The binder covers a largely helical surface of the UPF0122 protein NZ47_11500 from Anaerovibrio. The site takes in leucines and a tyrosine near the amino terminus, a charged helical stretch further along the chain, and a loop near the carboxyl terminus.

Target sequence: MLEQRLYLAELFDIYGPLLTDKQQKCLSMHLFEDFSMSEIGEDLAVSRQAVYDILHRSEQTMAAYEEKLGLAQRLREQRHELTEIYDDISRLSSNKKIDEKEANHILMKLAPYTSKVQEELD

Starting nanobody sequence: ELQLVESGGGLVQAGGSLTVSCAASGFPFSTSAMGWSRQAPGKERELVAYIKPDGSTAYEDTVKGRFTISRDNAKNTLYLQMNSLKPEDTAMYYCARLEQGTNRPYYWGQGTQVTVSG

A model of the two together, with the target as the first chain:
Amino acid sequence: MLEQRLYLAELFDIYGPLLTDKQQKCLSMHLFEDFSMSEIGEDLAVSRQAVYDILHRSEQTMAAYEEKLGLAQRLREQRHELTEIYDDISRLSSNKKIDEKEANHILMKLAPYTSKVQEELD
Amino acid sequence: ELQLVESGGGLVQAGGSLTVSCAASGFPFSTSAMGWSRQAPGKERELVAYIKPDGSTAYEDTVKGRFTISRDNAKNTLYLQMNSLKPEDTAMYYCARLEQGTNRPYYWGQGTQVTVSG
């Protein structure tokens, strides 16, 4: 499922550094490359079943972290609110209801905490 | 004010084609990741396609090869071209704004109904 895969990638972005190097490599190849479990096993010199077990346990570990900490949900909610504020300031500036130089200053401070792409920020 | 207004839904025969559209306003559309979700009767809403500002796309497996998401940044409009439609594609189709880092939907329009007969 596309949305389930996106959720797992979100957890990996937050909790990935807490996993072992092998878990991180397996998940990275699985989530961001189109590698099969057999291809990952060949790269890591382990069986396909071992890759499946690593991925499954890694997912369970990250889900347990999120159940206790809720960081992915909190960050998502915060980013959503800050993106709305960014958009409101951008709209007010475009409508010339606030000073453009002051608006740009605020927008640059907000940008790292929003859903904006890096190209917008440059 | 952020608004997503879907249109173009309707009744179509199985095997047919339909394009749904989404007019976006109140935010910088050209730099936002956008997507289409759908909700069939008695099912949860599901993301079926998304498109990033750089033009890259992703699709749910059940629609790959049949659906094409596209955007027109000059018109602030998102499109979903649906070909080879099946009765199981019958759903309310929602335009969605996505969170950039995760590509998860966080804001939806009111939807447009697509019904596939046969």
């Amino acid at each position: 499922m596309l949305e389930q895969r996106l959720y797992l990638a979100e957890l990996f972005d937050i909790y990935g550094p807490l996993l072992t190097d092998k878990q991180q490599k397996c998940l990275s190849m699985h989530l961001f490359e189109d590698f099969s479990m057999s291809e990952i096993g060949e790269d890591l010199a382990v069986s396909r079943q071992a890759v499946y077990d690593i991925l499954h346990r890694s997912e369970q570990t990250m889900a347990a972290y999120e159940e206790k900490l809720g960081l992915a949900q909190r960050l998502r909610e915060q980013r959503h609110e800050l993106t709305e504020i960014y958009d409101d300031i951008s709209r007010l500036s475009s409508n010339k209801k606030i000073d453009e130089k002051e608006a740009n200053h605020i927008l640059m401070k907000l940008a790292p905490y929003t859903s904006k792409v890096q190209e917008e920020l440059d | 004010e952020l608004q997503l207004v879907e249109s173009g839904g309707g009744l179509v025969q199985a095997g047919g084609s339909l394009t749904v559209s989404c007019a976006a306003s109140g935010f910088p559309f050209s730099t936002s990741a956008m997507g289409w979700s759908r909700q069939a009767p008695g099912k949860e809403r599901e993301l079926v396609a998304y498109i990033k500002p750089d033009g890259s796309t992703a699709y749910e497996d059940t629609v790959k090869g049949r659906f094409t998401i596209s955007r027109d940044n000059a018109k602030n409009t998102l499109y979903l071209q649906m070909n080879s439609l099946k009765p199981e594609d019958t759903a309310m189709y929602y335009c969605a704004r996505l969170e950039q880092g995760t590509n998860r939907p966080y804001y939806w329009g009111q939807g447009t109904q697509v019904t596939v007969s046969g």

All structures and binding effects described here are computed predictions, not measurements. Numbering runs sequentially along each chain and follows no antibody scheme. Every change is to the binder, and each mutant is compared with the baseline, the best design so far.

## Mutant 1: Arg104Thr

Arg104 in CDR3 rests against target Leu6 and Tyr7 and forms a salt bridge with Glu10, while lying near the target's like-charged Arg76. The Arg104Thr variant is predicted to lose affinity. It has no reliable modelled pose, but a short, polar threonine plausibly gives up the salt bridge and offers little packing in return.

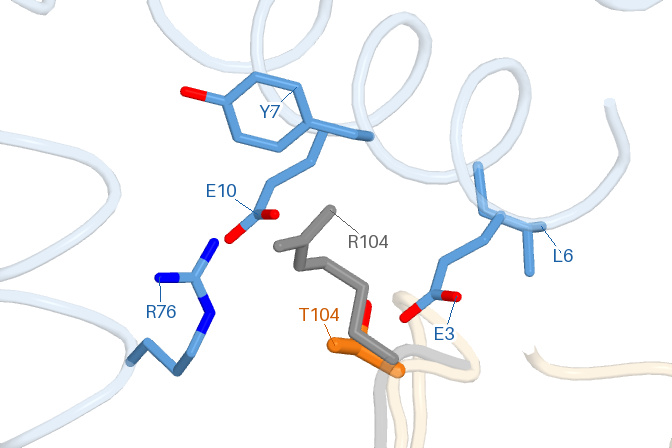
Arg104Thr, with the old side chain in gray, the new one in orange, and target Leu6, Tyr7, Glu10 and Arg76 in blue. Throughout, dashed lines are the polar contacts of just the one model drawn; a bond that most other predictions lack is treated as absent in the text.

## Mutant 2: Arg104Leu

The same arginine, beside target Leu6, Tyr7, Glu10 and Arg76, now becomes leucine. Modelling suggests better binding, and Arg104Leu joins the baseline. Leucine keeps the packing against Leu6 and Tyr7, although the salt bridge goes and binder Glu99 loses touch with target Arg76. A nonpolar fit with no repulsion from Arg76 seems to outweigh those losses.

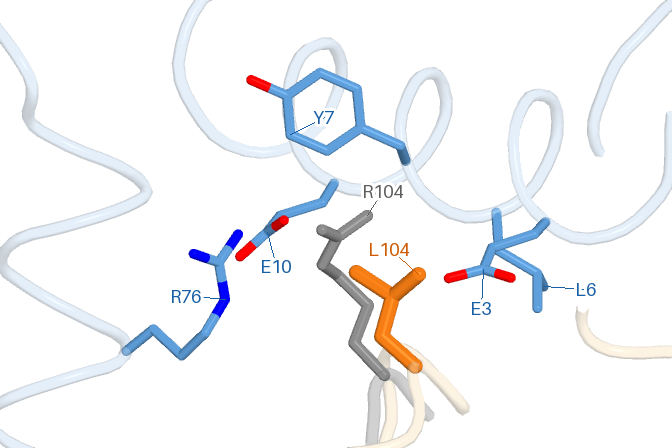
Arg104Leu beside target Leu6, Tyr7, Glu10 and Arg76.

## Mutant 3: Tyr50Lys

Tyr50 in CDR2 lies against target Leu2 and Leu6. With lysine here, the binder is predicted to fall far short of the baseline. No dependable pose emerges. The likely cost is trading a broad aromatic face for a charge next to hydrophobic side chains.

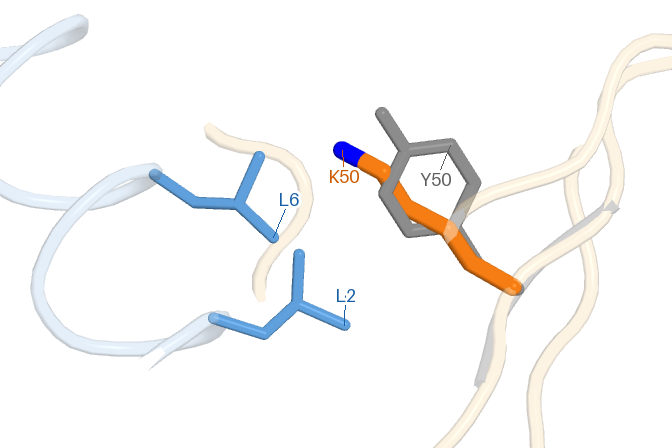
Tyr50Lys, overlaid on the earlier pose, with target Leu2 and Leu6.

## Mutant 4: Pro28Trp and Ala58Tyr

Pro28 in CDR1 only grazes target Lys116 in this baseline, as Ala58 in CDR2 does target Leu2. The predicted effect of making them tryptophan and tyrosine is strongly unfavorable. The binder cannot be placed with confidence. Either large ring might crowd the interface, or losing proline might loosen CDR1, but neither change can be blamed alone.

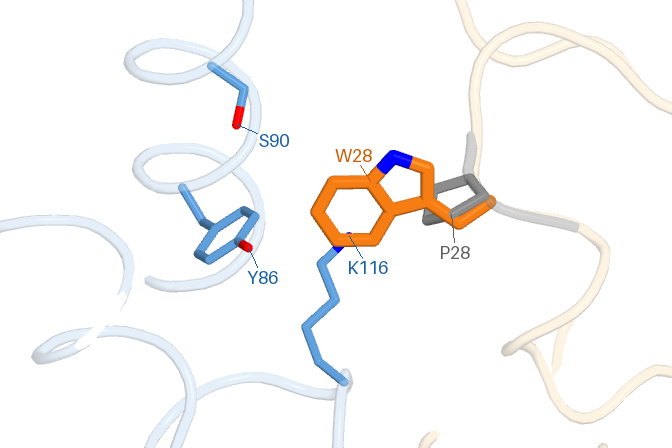
Pro28Trp, overlaid on the earlier pose, with target Tyr86, Ser90 and Lys116.

## Mutant 5: Tyr59Gln

Tyr59 in CDR2 makes only marginal contact with target Leu2. The Tyr59Gln variant is expected to keep its affinity, and the baseline stands. Glutamine's contact with Leu2 is just as faint, which suggests that the ring contributes little to the interface.

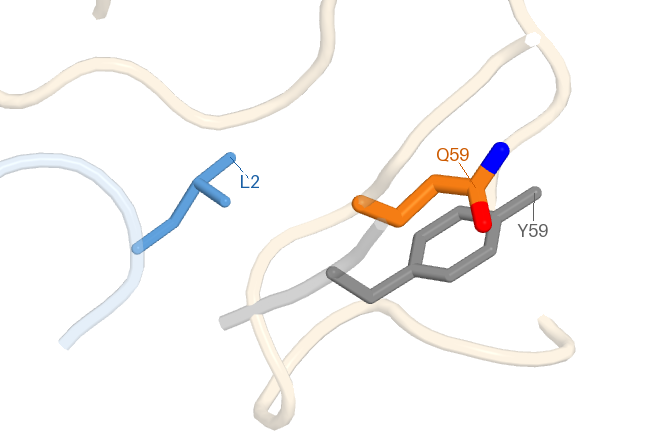
Tyr59Gln with target Leu2.

## Mutant 6: Tyr106Arg

Tyr106 in CDR3 leans on target His80. Calculations with arginine in its place suggest much poorer binding, and the pose is uncertain. Arginine probably sacrifices aromatic packing while adding positive charge near a helix that already carries target Arg76 and Arg79.

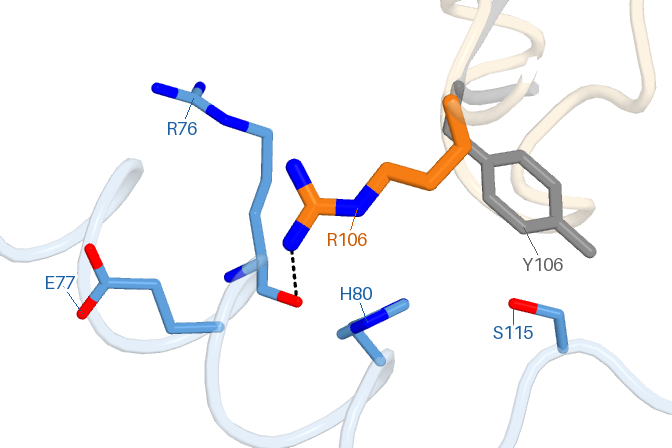
Tyr106Arg with target Arg76, Glu77, His80 and Ser115.

## Mutant 7: Tyr50His

Histidine replaces the tyrosine that covers target Leu2 and Leu6. This binder is predicted to underperform the baseline by a wide margin. Its contacts cannot be assigned reliably, but a smaller, more polar ring is presumably a poor partner for the leucines.

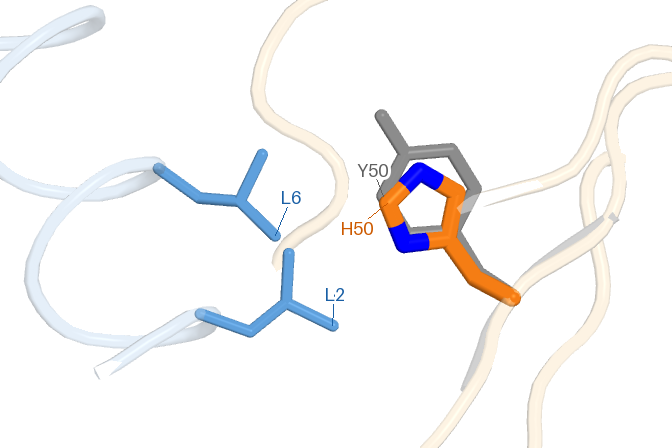
Tyr50His, overlaid on the earlier pose, with target Leu2 and Leu6.

## Mutant 8: Tyr50Phe

Tyr50Phe removes only the hydroxyl from the ring facing target Leu2 and Leu6. The computed effect on binding is neutral, so tyrosine stays. Phenylalanine contacts the same leucines. Taken with lysine and histidine, this points to the hydrophobic ring as the useful part of the side chain.

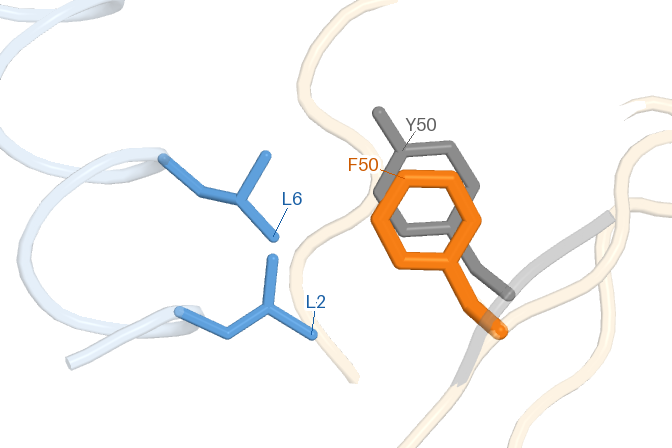
Tyr50Phe with target Leu2 and Leu6.

## Mutant 9: Glu99Ser

Glu99 in CDR3 lies against target Arg79 and forms a salt bridge with it. The Glu99Ser variant suffers a large loss of predicted affinity. No trustworthy pose is available, though a short, neutral serine cannot supply the charge pairing, which is the likely cause.

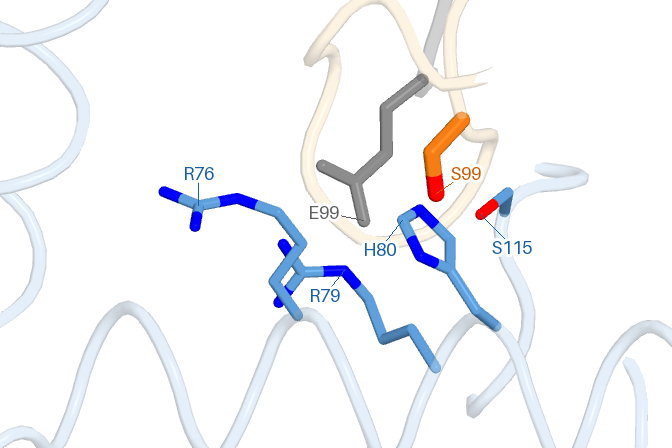
Glu99Ser, overlaid on the earlier pose, with target Arg76, Arg79 and His80.

## Mutant 10: Leu104Lys

Lysine replaces the leucine nestled against target Leu6 and Tyr7. Modelling suggests far poorer binding and leaves the placement unresolved. Lysine could in principle pair with target Glu10, but it brings positive charge back to a hydrophobic patch near target Arg76. As with arginine, that seems a worse match than leucine.

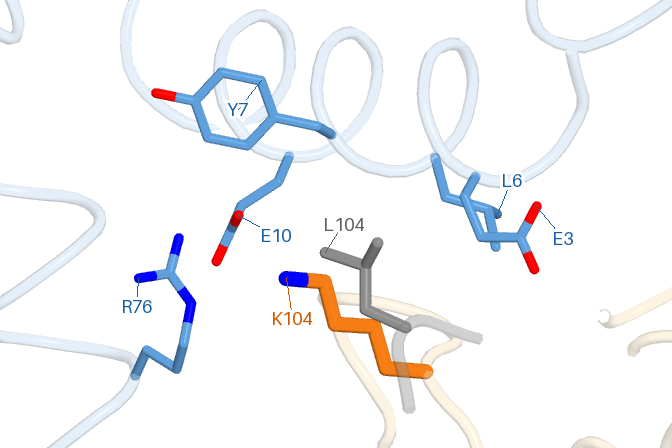
Leu104Lys with target Leu6, Tyr7, Glu10 and Arg76.

## Mutant 11: Ala58Met and Glu99Asp

Ala58 scarcely reaches target Leu2, while Glu99 pairs with target Arg79. With methionine and aspartate respectively, the binder is predicted to outperform the baseline, and both changes are carried forward.

Met58 now packs against Leu2, and Asp99 keeps the salt bridge with a shorter side chain. Elsewhere, binder Pro28 gains contact with target Asp87, and binder Pro105 eases away from target Glu3. Flexible methionine may cover the leucine better, and aspartate may hold its charge more steadily, but their contributions are not separated.

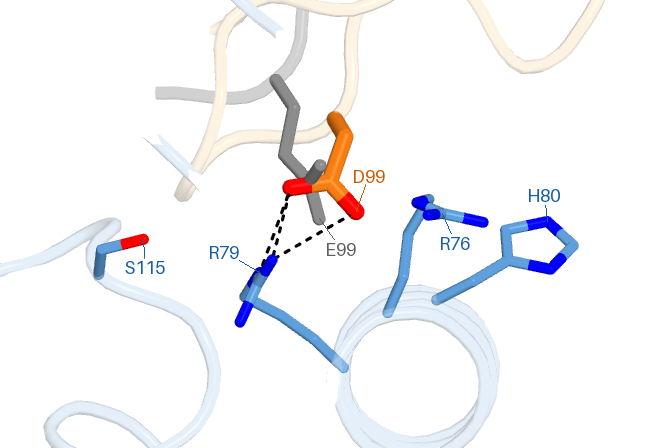
Glu99Asp with target Arg76, Arg79, His80 and Ser115.

## Mutant 12: Asp99Glu and Gln100Gly

Asp99, the partner of target Arg79, returns to glutamate, and Gln100, which skims target Thr114, Ser115 and Lys116, becomes glycine. The prediction for the pair is neutral, and neither is kept.

Glu99 retains the salt bridge and touches Ser115, but sits near the like charge of target Glu10. Gly100 forms a backbone-to-backbone hydrogen bond with Ser115, while binder Pro28 loses its contact with target Asp87. These effects may cancel, or each may be small.

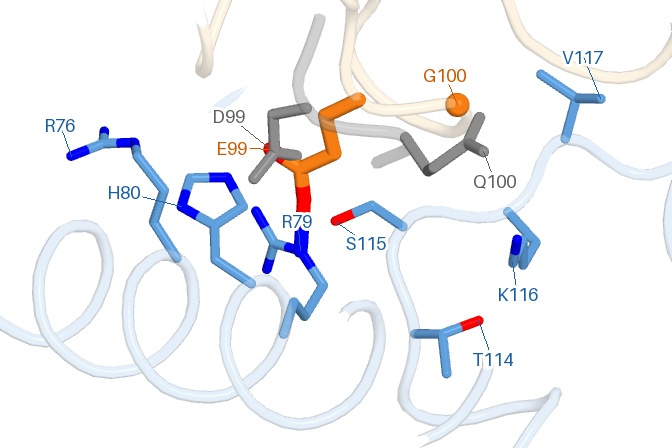
Asp99Glu and Gln100Gly with target Arg79, Thr114, Ser115 and Lys116.

## Mutant 13: Gln100Asn

Gln100Asn shortens the amide side chain that brushes target Thr114, Ser115 and Lys116. The variant is predicted to retain its affinity, leaving the baseline as it is. Asparagine settles against Ser115, a contact that apparently adds little.

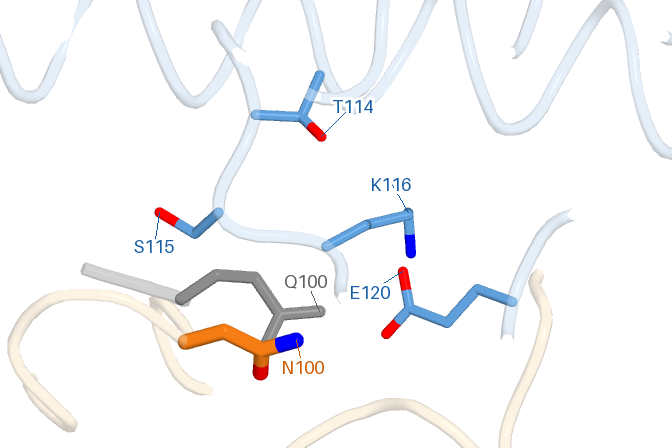
Gln100Asn with target Thr114, Ser115, Lys116 and Glu120.

## Mutant 14: Gly101Thr and Pro105Lys

In CDR3, Gly101 lightly touches target Ser115, and Pro105 just reaches target Glu3. Modelling threonine and lysine at these positions suggests much weaker binding, with no convincing pose. Such slight original contacts do not explain the result. A branched side chain at 101 or the loss of proline could reshape the loop, but neither change is isolated.

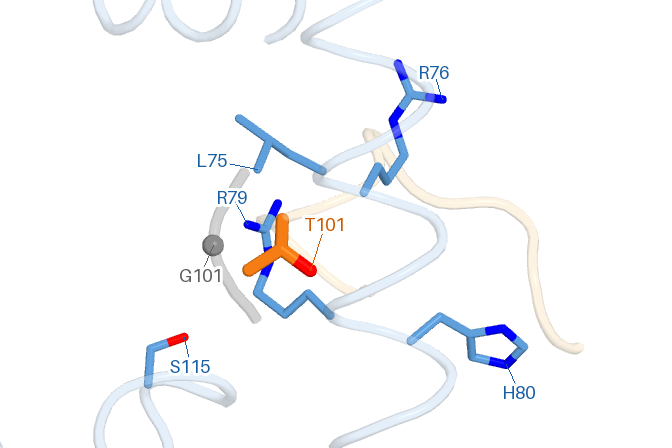
Gly101Thr, overlaid on the earlier pose, with target Arg76, Arg79 and Ser115.

## Mutant 15: Asp99Gln

Glutamine replaces the aspartate that forms a salt bridge with target Arg79. The binder is predicted to perform far below the baseline, and its pose is in doubt. Glutamine is close to glutamate in size but uncharged, so this result and the serine one both suggest that position 99 needs a negative charge.

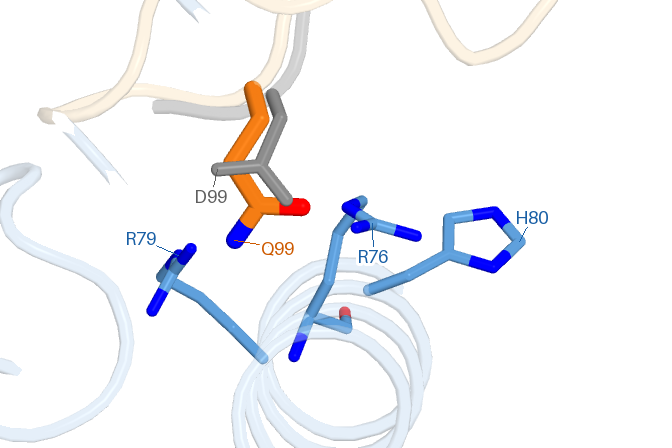
Asp99Gln, overlaid on the earlier pose, with target Arg76, Arg79 and His80.

## Mutant 16: Gly101Arg

Gly101, in glancing contact with target Ser115, becomes arginine. The computed effect on binding is favorable, and Gly101Arg enters the baseline.

Arg101 lies along target Arg79 and hydrogen-bonds to the backbone of target Pro112 and Thr114, while binder Asp99 gains contact with Ser115. Backbone carbonyls at the end of a helix are good partners for arginine, and these bonds appear to outweigh repulsion from Arg79. The nearby Asp99 may also soften that repulsion.

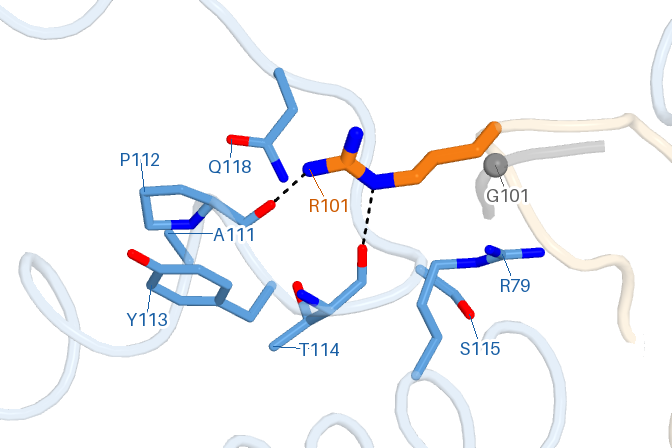
Gly101Arg with target Arg79, Pro112, Thr114 and Ser115.

## Mutant 17: Gln100Asn beside Arg101

In this baseline, Gln100 rests on target Lys116 and shares a backbone hydrogen bond with target Ser115. The Gln100Asn variant has about the same predicted affinity, so glutamine stays.

Asn100 instead hydrogen-bonds to target Glu120. Binder Arg101 gains contact with Ser115 and a hydrogen bond to the Lys116 backbone, binder Leu104 reaches target Glu10, and binder Asp99 loses its packing against Ser115. The target loop seems to accept several roughly equivalent arrangements.

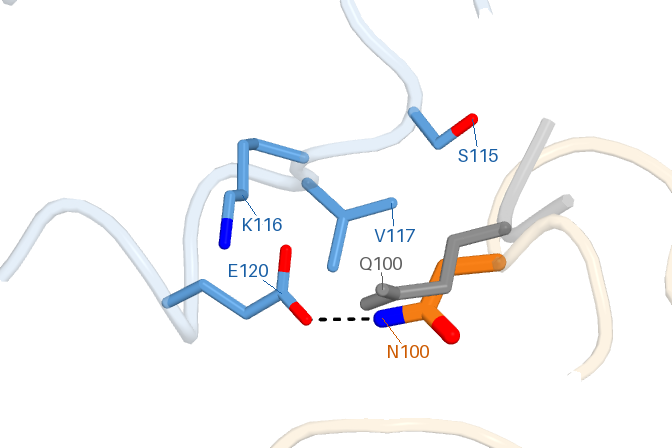
Gln100Asn with target Ser115, Lys116, Val117 and Glu120.

## The best design and what the target favors

The top-ranked design carries Ala58Met, Glu99Asp, Gly101Arg and Arg104Leu. It is predicted to bind far better than the start, and its interface is modelled with confidence.

Final sequence: ELQLVESGGGLVQAGGSLTVSCAASGFPFSTSAMGWSRQAPGKERELVAYIKPDGSTMYEDTVKGRFTISRDNAKNTLYLQMNSLKPEDTAMYYCARLDQRTNLPYYWGQGTQVTVSG

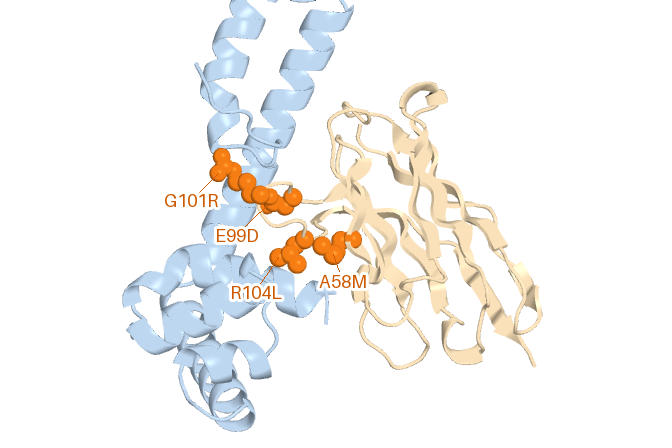
The whole final complex, with the target in pale blue, the binder in pale orange and the side chains that differ from the start as orange spheres.

Over the target's amino-terminal helix, the predictions favor hydrophobic cover: tyrosine or phenylalanine at binder position 50 against target Leu2, and leucine at 104 against target Leu6 and Tyr7. Binder Met58 fits this pattern, though its benefit appears only together with Asp99. Framework Leu47 and Glu60 also contact this end of the target, but are not varied.

Along the charged helix, they favor an acid at binder position 99 for target Arg79, tyrosine at 106 for target His80, and arginine at 101 to reach the backbone of target Pro112 and Thr114. Binder Arg97 pairs with target Asp87, although its importance is untested. Binder positions 59 and 100 tolerate the changes tried.

In the binder, the predictions argue against lysine or histidine at 50, a neutral residue at 99, threonine or a positive charge at 104, and arginine at 106. They also disfavor Pro28Trp with Ala58Tyr, and Gly101Thr with Pro105Lys, each judged only as a pair.